# Side-chain changes in a minibinder against a PilZ domain-containing protein

The target was a PilZ domain-containing protein from Parasphingorhabdus, and the sequence used may represent a single domain of it. The binder was a helical miniprotein of 71 residues. All structures and binding effects reported here were computed, and none were measured.

Target sequence: MMQRQFKRGDHRVSTRSGVEILSEVREPGFGRVEAMIIDLSLTGFRMRCMTRLSGEKHIFMTLPSFAAIESRICWIESDYYGCEFVHGLHPAVFDHIVSRYPTLKVTGG

Starting binder sequence: MKSEAELRREFAERLERRHPRDVRRFAEAAERALRAFSEGASDEELARLSDRTGRYLRRFRRLYEEFLAGQ

The site on the target spanned a strand surface including R26, F60, T62 and A68, loops carrying L42, F66 and H87 to H90, and a helix carrying P91, F94 and D95. Each candidate was made from the current lead, initially the starting design, and compared with it. Changes always refer to binder residues.

## A12Y, D43Y and Y64W

A12, in helix 1, only grazed target A92. In helix 3, D43 formed a salt bridge with target R26, lay against P28 and hydrogen bonded to the G29 backbone, while Y64 rested on target L42 and P91.

Predicted affinity decreased, and the lead was kept. Y12 gained hydrogen bonds and packing around target P91, A92 and D95. Y43 lay against target P28 and F60 without the aspartate's polar links, and W64 held no steady contact. Those losses may have outweighed the gains, but the three effects could not be separated.

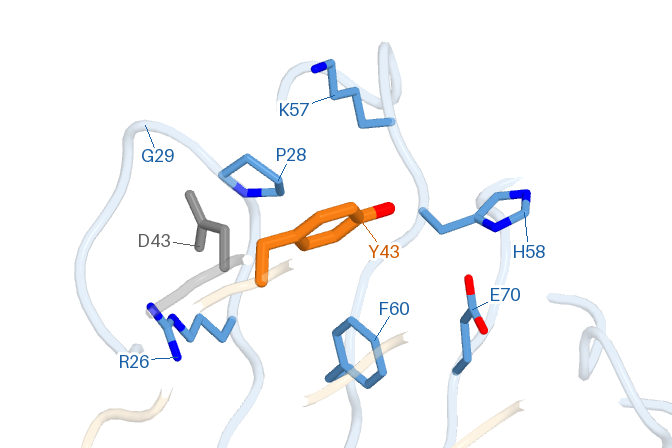
D43Y near target R26, P28, G29 and F60, with the old side chain in gray, the new one in orange and target residues in blue. Each close-up shows one of several predicted models, with close polar atoms joined by dashes; the discussion ignores those that don't recur across predictions.

## L46I, R61Y and Y64F

All three positions lay in helix 3. L46 sat against target R26 and F60, R61 brushed T43 and G88, and Y64 covered L42 and P91.

The calculation strongly disfavored this candidate and could not place it reliably on the target. L46I and Y64F were chemically conservative, so the lost charge at 61 was a plausible but unproven cause.

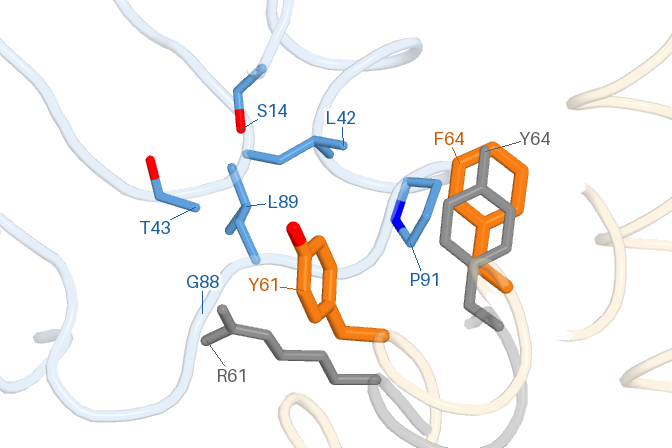
R61Y and Y64F with target L42, T43, G88 and P91.

## A41S

A41, in the loop between helices 2 and 3, made a backbone hydrogen bond with target R26.

With serine there, predicted affinity fell. S41 kept the bond, as expected for a main-chain interaction. Farther away, binder E4, R8 and F11 lost their respective contacts with target T15, L42 and P91, and F11 met H90 instead. This suggested a shift of helix 1, which the local contacts did not explain.

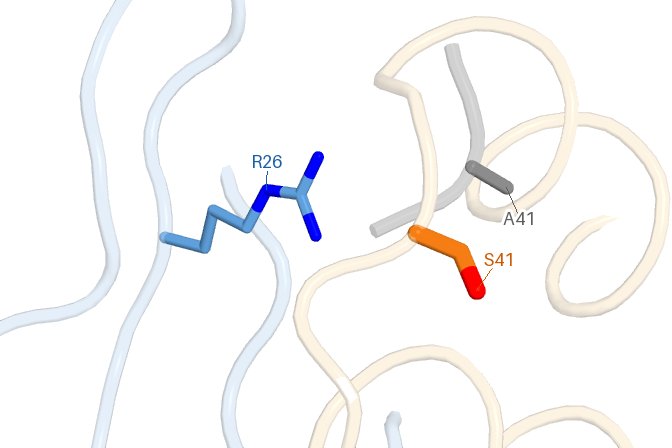
A41S beside target R26.

## S50L

S50, in helix 3, touched target F60 and hydrogen bonded to E70.

Predicted affinity dropped sharply, and no dependable binding arrangement emerged. Leucine is larger than serine and has no hydroxyl, so it may have crowded the interface while placing a nonpolar group beside the target's carboxylate.

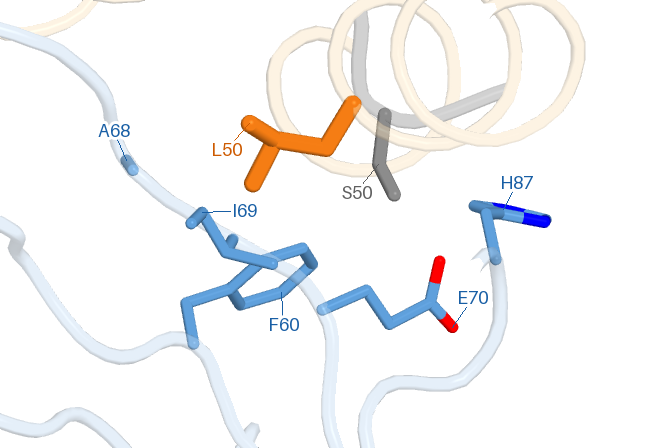
S50L, superimposed on the lead's pose, with target F60, I69, E70 and H87.

## R61L

R61, in helix 3, made only glancing contact with target T43 and G88.

This change alone was heavily disfavored by the calculation, leaving the binder's position uncertain. Such light contacts did not account for so large an effect. The arginine's charge or long polar reach may have mattered to the complex or to the binder's own fold.

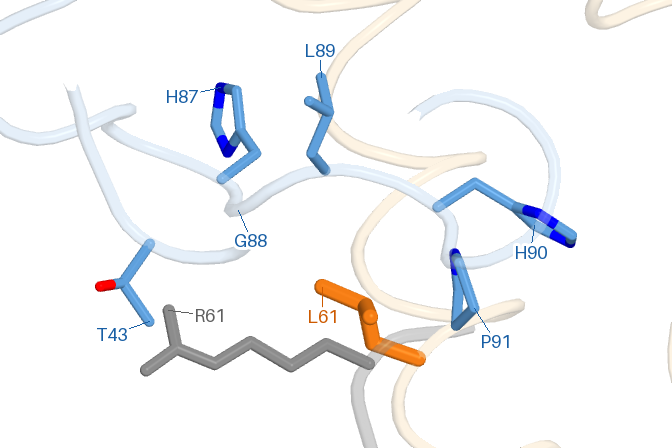
R61L near target T43, G88 and L89.

## A30W

A30, in helix 2, lay just within reach of target F66 and A67.

A large decrease in predicted affinity followed, with no reliable model of the complex. The alanine's slight contact did not necessarily mean there was space to fill: a tryptophan probably needed more room than the gap between helix and target offered.

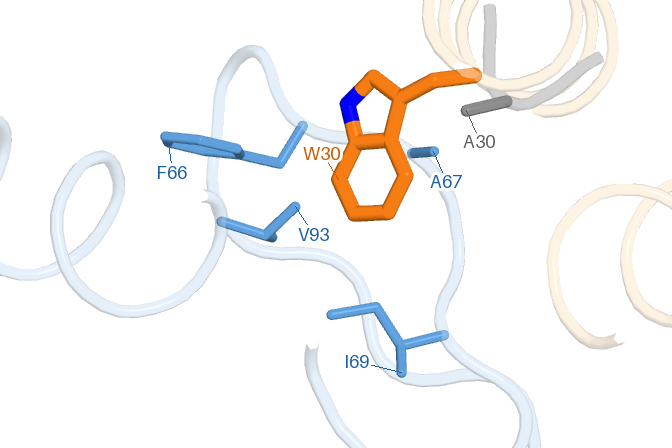
A30W with target F66, A67, I69 and V93.

## R8N, A30W and L68R

R8, in helix 1, lay across target L42, P91, F94 and D95 and formed a salt bridge with D95. A30 skimmed target F66 and A67, and L68, in helix 3, had no persistent target contact.

Predicted affinity fell steeply, and the binder found no well-defined position. Asparagine lacks the length and charge for that salt bridge, but A30W had given a similar result alone, so little could be learned about the other two changes.

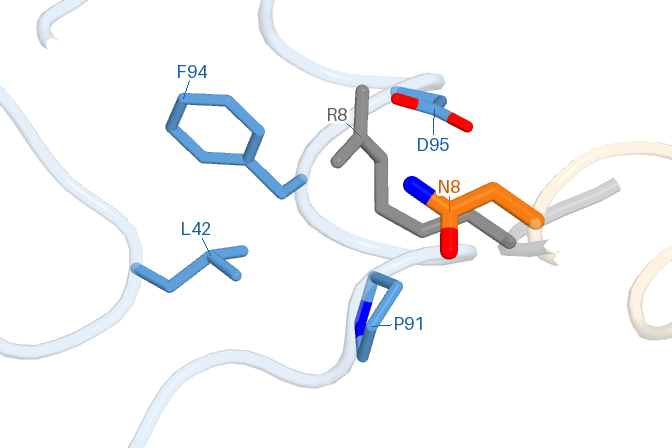
R8N with target L42, P91, F94 and D95.

## E4I

E4, near the beginning of helix 1, hydrogen bonded to target T15.

The calculation disfavored the isoleucine. I4 leaned against target H11 and R12, and binder R8 lost contact with target L42. Nonpolar packing on this polar stretch appeared to be a poor substitute for the hydrogen bond.

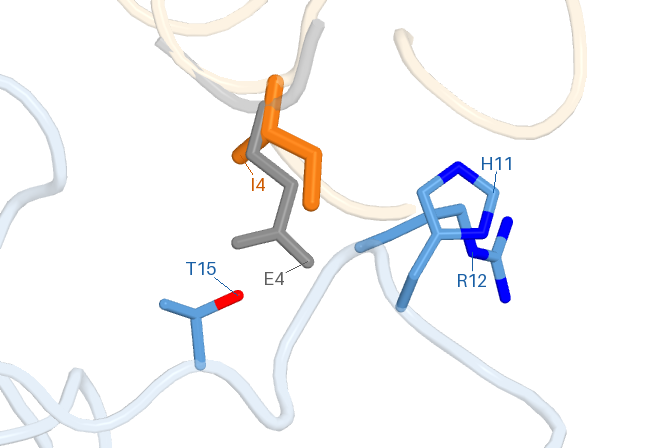
E4I with target H11, R12 and T15.

## F37I, S38A and D43E

F37, in helix 2, lay among target E24, V25, R26, R32, F60, T62 and A68. Both it and S38 made backbone hydrogen bonds with target R32, and D43 paired with R26.

Predicted affinity decreased greatly, and the complex could not be modelled with confidence. Losing the broad aromatic ring at 37 was a likely contributor, although the longer acid at 43 or the alanine at 38 could also have mattered.

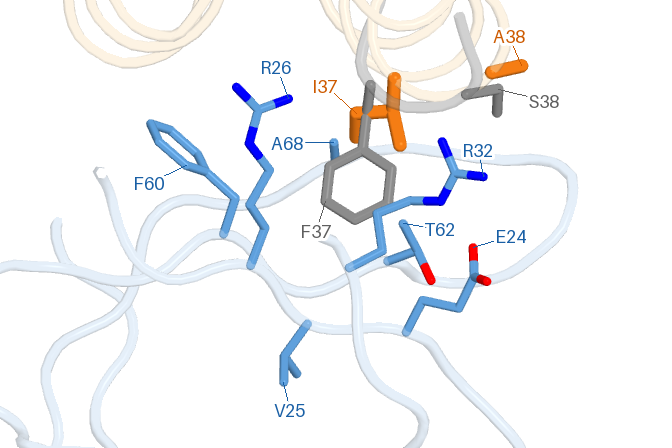
F37I and S38A, superimposed on the lead's pose, with target R26, R32, F60 and T62.

## E4D, F11L and R61S

In helix 1, E4 bonded to target T15 and F11 rested on P91. R61 sat at the margin of target T43 and G88.

This combination lowered predicted affinity and gave no trustworthy placement. Every replacement was smaller than the original, so several contacts may have fallen out of reach together. It was also consistent with the earlier sensitivity at position 61.

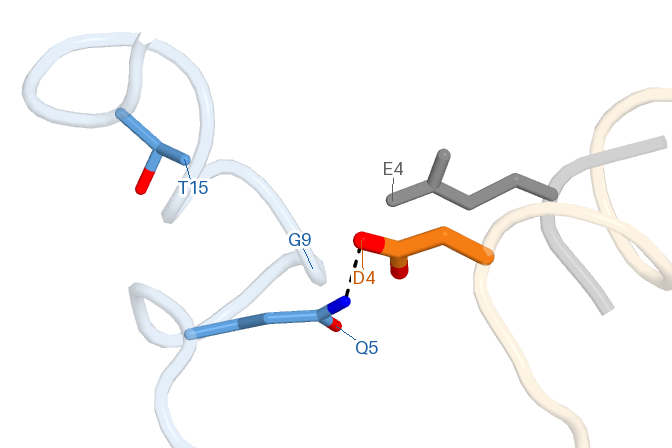
E4D with target Q5, G9 and T15.

## E4Q, A5S and F37M

E4 bonded to target T15, its neighbor A5 grazed D95, and F37 covered the strand surface around target R26, F60 and T62.

The candidate was strongly disfavored by the calculation, with its binding mode unresolved. Methionine is hydrophobic but flexible, and may not have replaced a flat ring on this surface. As with F37I, the accompanying changes prevented a firm assignment.

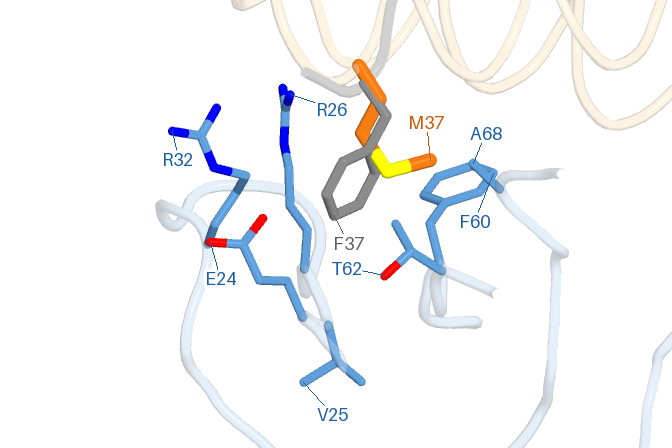
F37M, superimposed on the lead's pose, with target R26, R32, F60 and T62.

## A47L, T53R and L57Q

Along helix 3, A47 brushed target F60, T53 had no lasting target contact, and L57 lay against target H87, L89 and H90.

Predicted affinity rose substantially, and this candidate became the current lead. L47 packed against target F60, and R53 reached I69. Q57 kept the leucine's contacts, added target G88 and hydrogen bonded to the H90 backbone. Binder D51 also no longer sat close to the like-charged target E70.

Glutamine seemed suited to a loop with an available backbone partner, and the larger residues at 47 and 53 probably extended the packing. None was tested alone, so the credit belonged to the set.

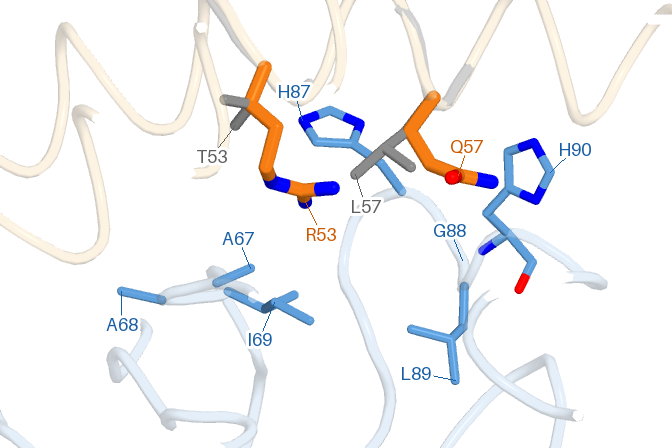
L57Q and T53R with target I69, H87, G88, L89 and H90.

## A33T

A33, in helix 2, made only faint contact with target A68.

The calculation strongly favored threonine, and this candidate took over as the current lead, retaining the three helix 3 changes. T33 packed against target A68 and hydrogen bonded to its backbone. Threonine offers a hydroxyl and a methyl group with little added bulk, which probably let it satisfy the strand's backbone while filling a small gap.

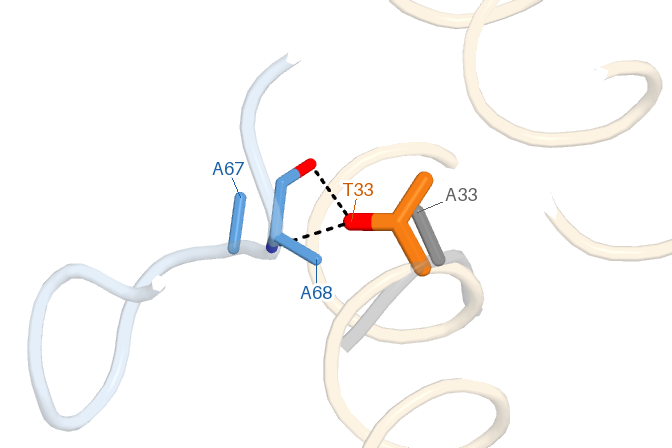
A33T beside target A67 and A68.

## E39R

E39, in helix 2, was only marginally in contact with target R32.

Predicted affinity was essentially unchanged, and the lead stood. R39 was just as peripheral. The indifference to a charge reversal suggested that this side chain faced mostly solvent.

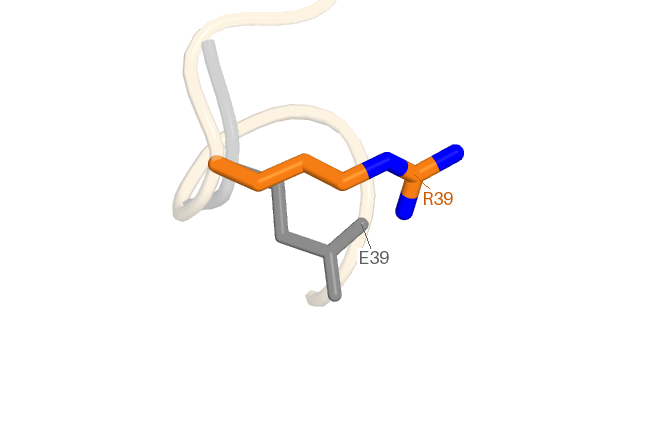
E39R, with no target residue near enough to be drawn.

## R58E

R58, in helix 3, lay against target H87 and hydrogen bonded to it.

The calculation showed no clear preference, so the change was not carried forward. E58 preserved both kinds of contact. Histidine can donate or accept a hydrogen bond, which may explain why either charge served.

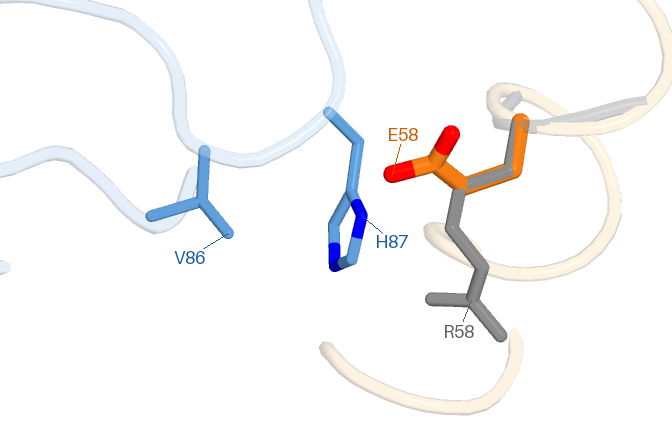
R58E with target V86 and H87.

## E4S, A30F and L46F

In the current lead, E4 hydrogen bonded to target T15, including its backbone, A30 packed against F66, and L46 lay on R26 and F60.

Predicted affinity fell a long way, and no stable placement was found. Phenylalanines at 30 and 46 may have overfilled spaces that were already packed, while serine was probably too short to reach target T15.

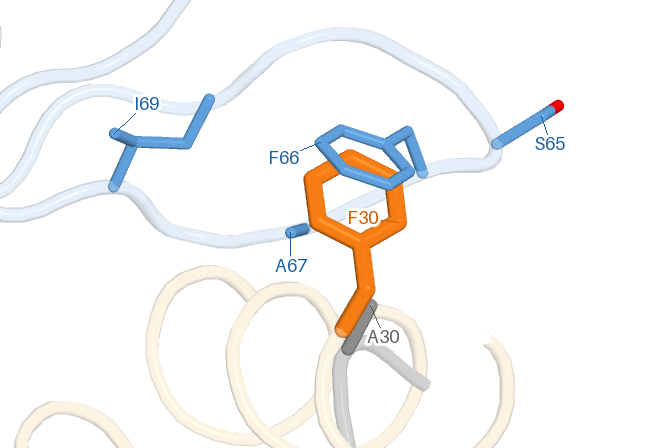
A30F, superimposed on the lead's pose, with target S65, F66, A67 and I69.

## A30M, G54Y and F60Y

A30 sat against target F66. In helix 3, G54 just touched target H87, and binder F60 rested on target H90.

There was a large fall in predicted affinity. M30 contacted target F66, A67 and I97, Y54 lay on H87, and Y60 met V93 instead of H90. Helix 1 gained contacts with target A92 and H96 but lost those with T15 and L42. The added bulk seemed to have displaced the binder, so the new contacts came at the expense of established ones.

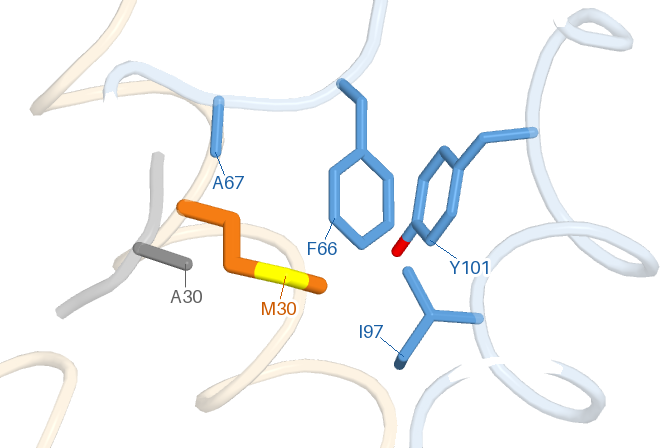
A30M with target F66, A67, I97 and Y101.

## R8F

R8 stretched across target L42, P91 and F94 and paired its charge with D95.

Phenylalanine markedly decreased predicted affinity. F8 touched only target P91 and D95, with no salt bridge. Binder S50 regained a hydrogen bond to target E70, but E4, R58 and Y64 each lost contacts. Arginine apparently supplied both a long chain for packing and a charged tip, and a ring could replace only part of that.

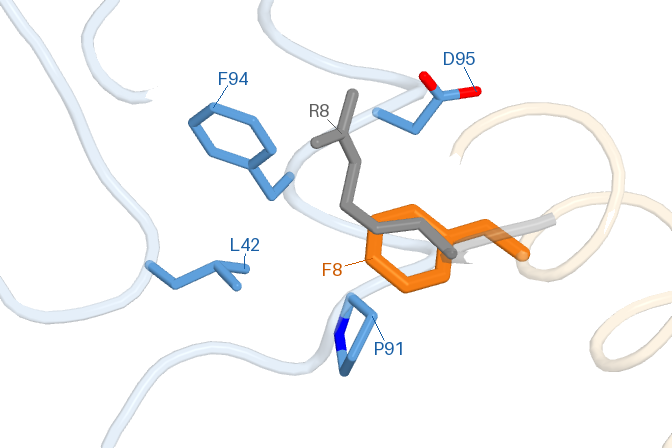
R8F with target L42, P91, F94 and D95.

## The final design and the target's preferences

The best design carried A33T, A47L, T53R and L57Q. Its predicted affinity was far higher than that of the starting design, and its interface was modelled with confidence.

Final binder sequence: MKSEAELRREFAERLERRHPRDVRRFAEAAERTLRAFSEGASDEELLRLSDRRGRYQRRFRRLYEEFLAGQ

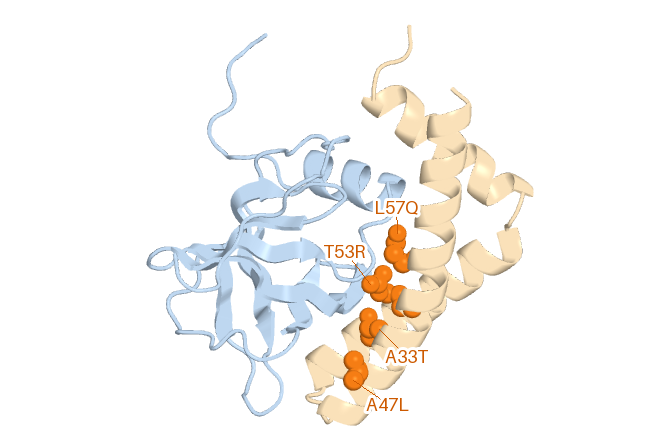
The final complex, with the target in pale blue, the binder in pale orange and side chains that differ from the start as orange spheres.

On the target's strand surface, the predictions favored a small hydrogen-bonding residue, T33, against the backbone of target A68. They also favored L47, R53 and Q57 as a set, packing on target F60 and I69 and bonding to the H90 backbone. Binder L34, F37, D43 and L46 completed this side of the interface. The aromatic ring at 37 and the acid facing target R26 appeared worth keeping, although they were changed only in combinations.

At the other end, the predictions favored arginine at binder position 8 for target D95 and glutamate at 4 for target T15, with binder F11 and Y64 resting on target P91. They also favored retaining A41 and R61, for reasons the contacts left unclear. Positions 39 and 58 tolerated charge reversal. Binder D51 lay near target E70 again in the final model, an untested possible source of repulsion.

The calculation disfavored added bulk at binder positions 30 and 50, and the loss of polar side chains at 4, 8 and 61. Overall, it favored modest additions that packed on the target or bonded to its backbone while leaving the existing pose intact.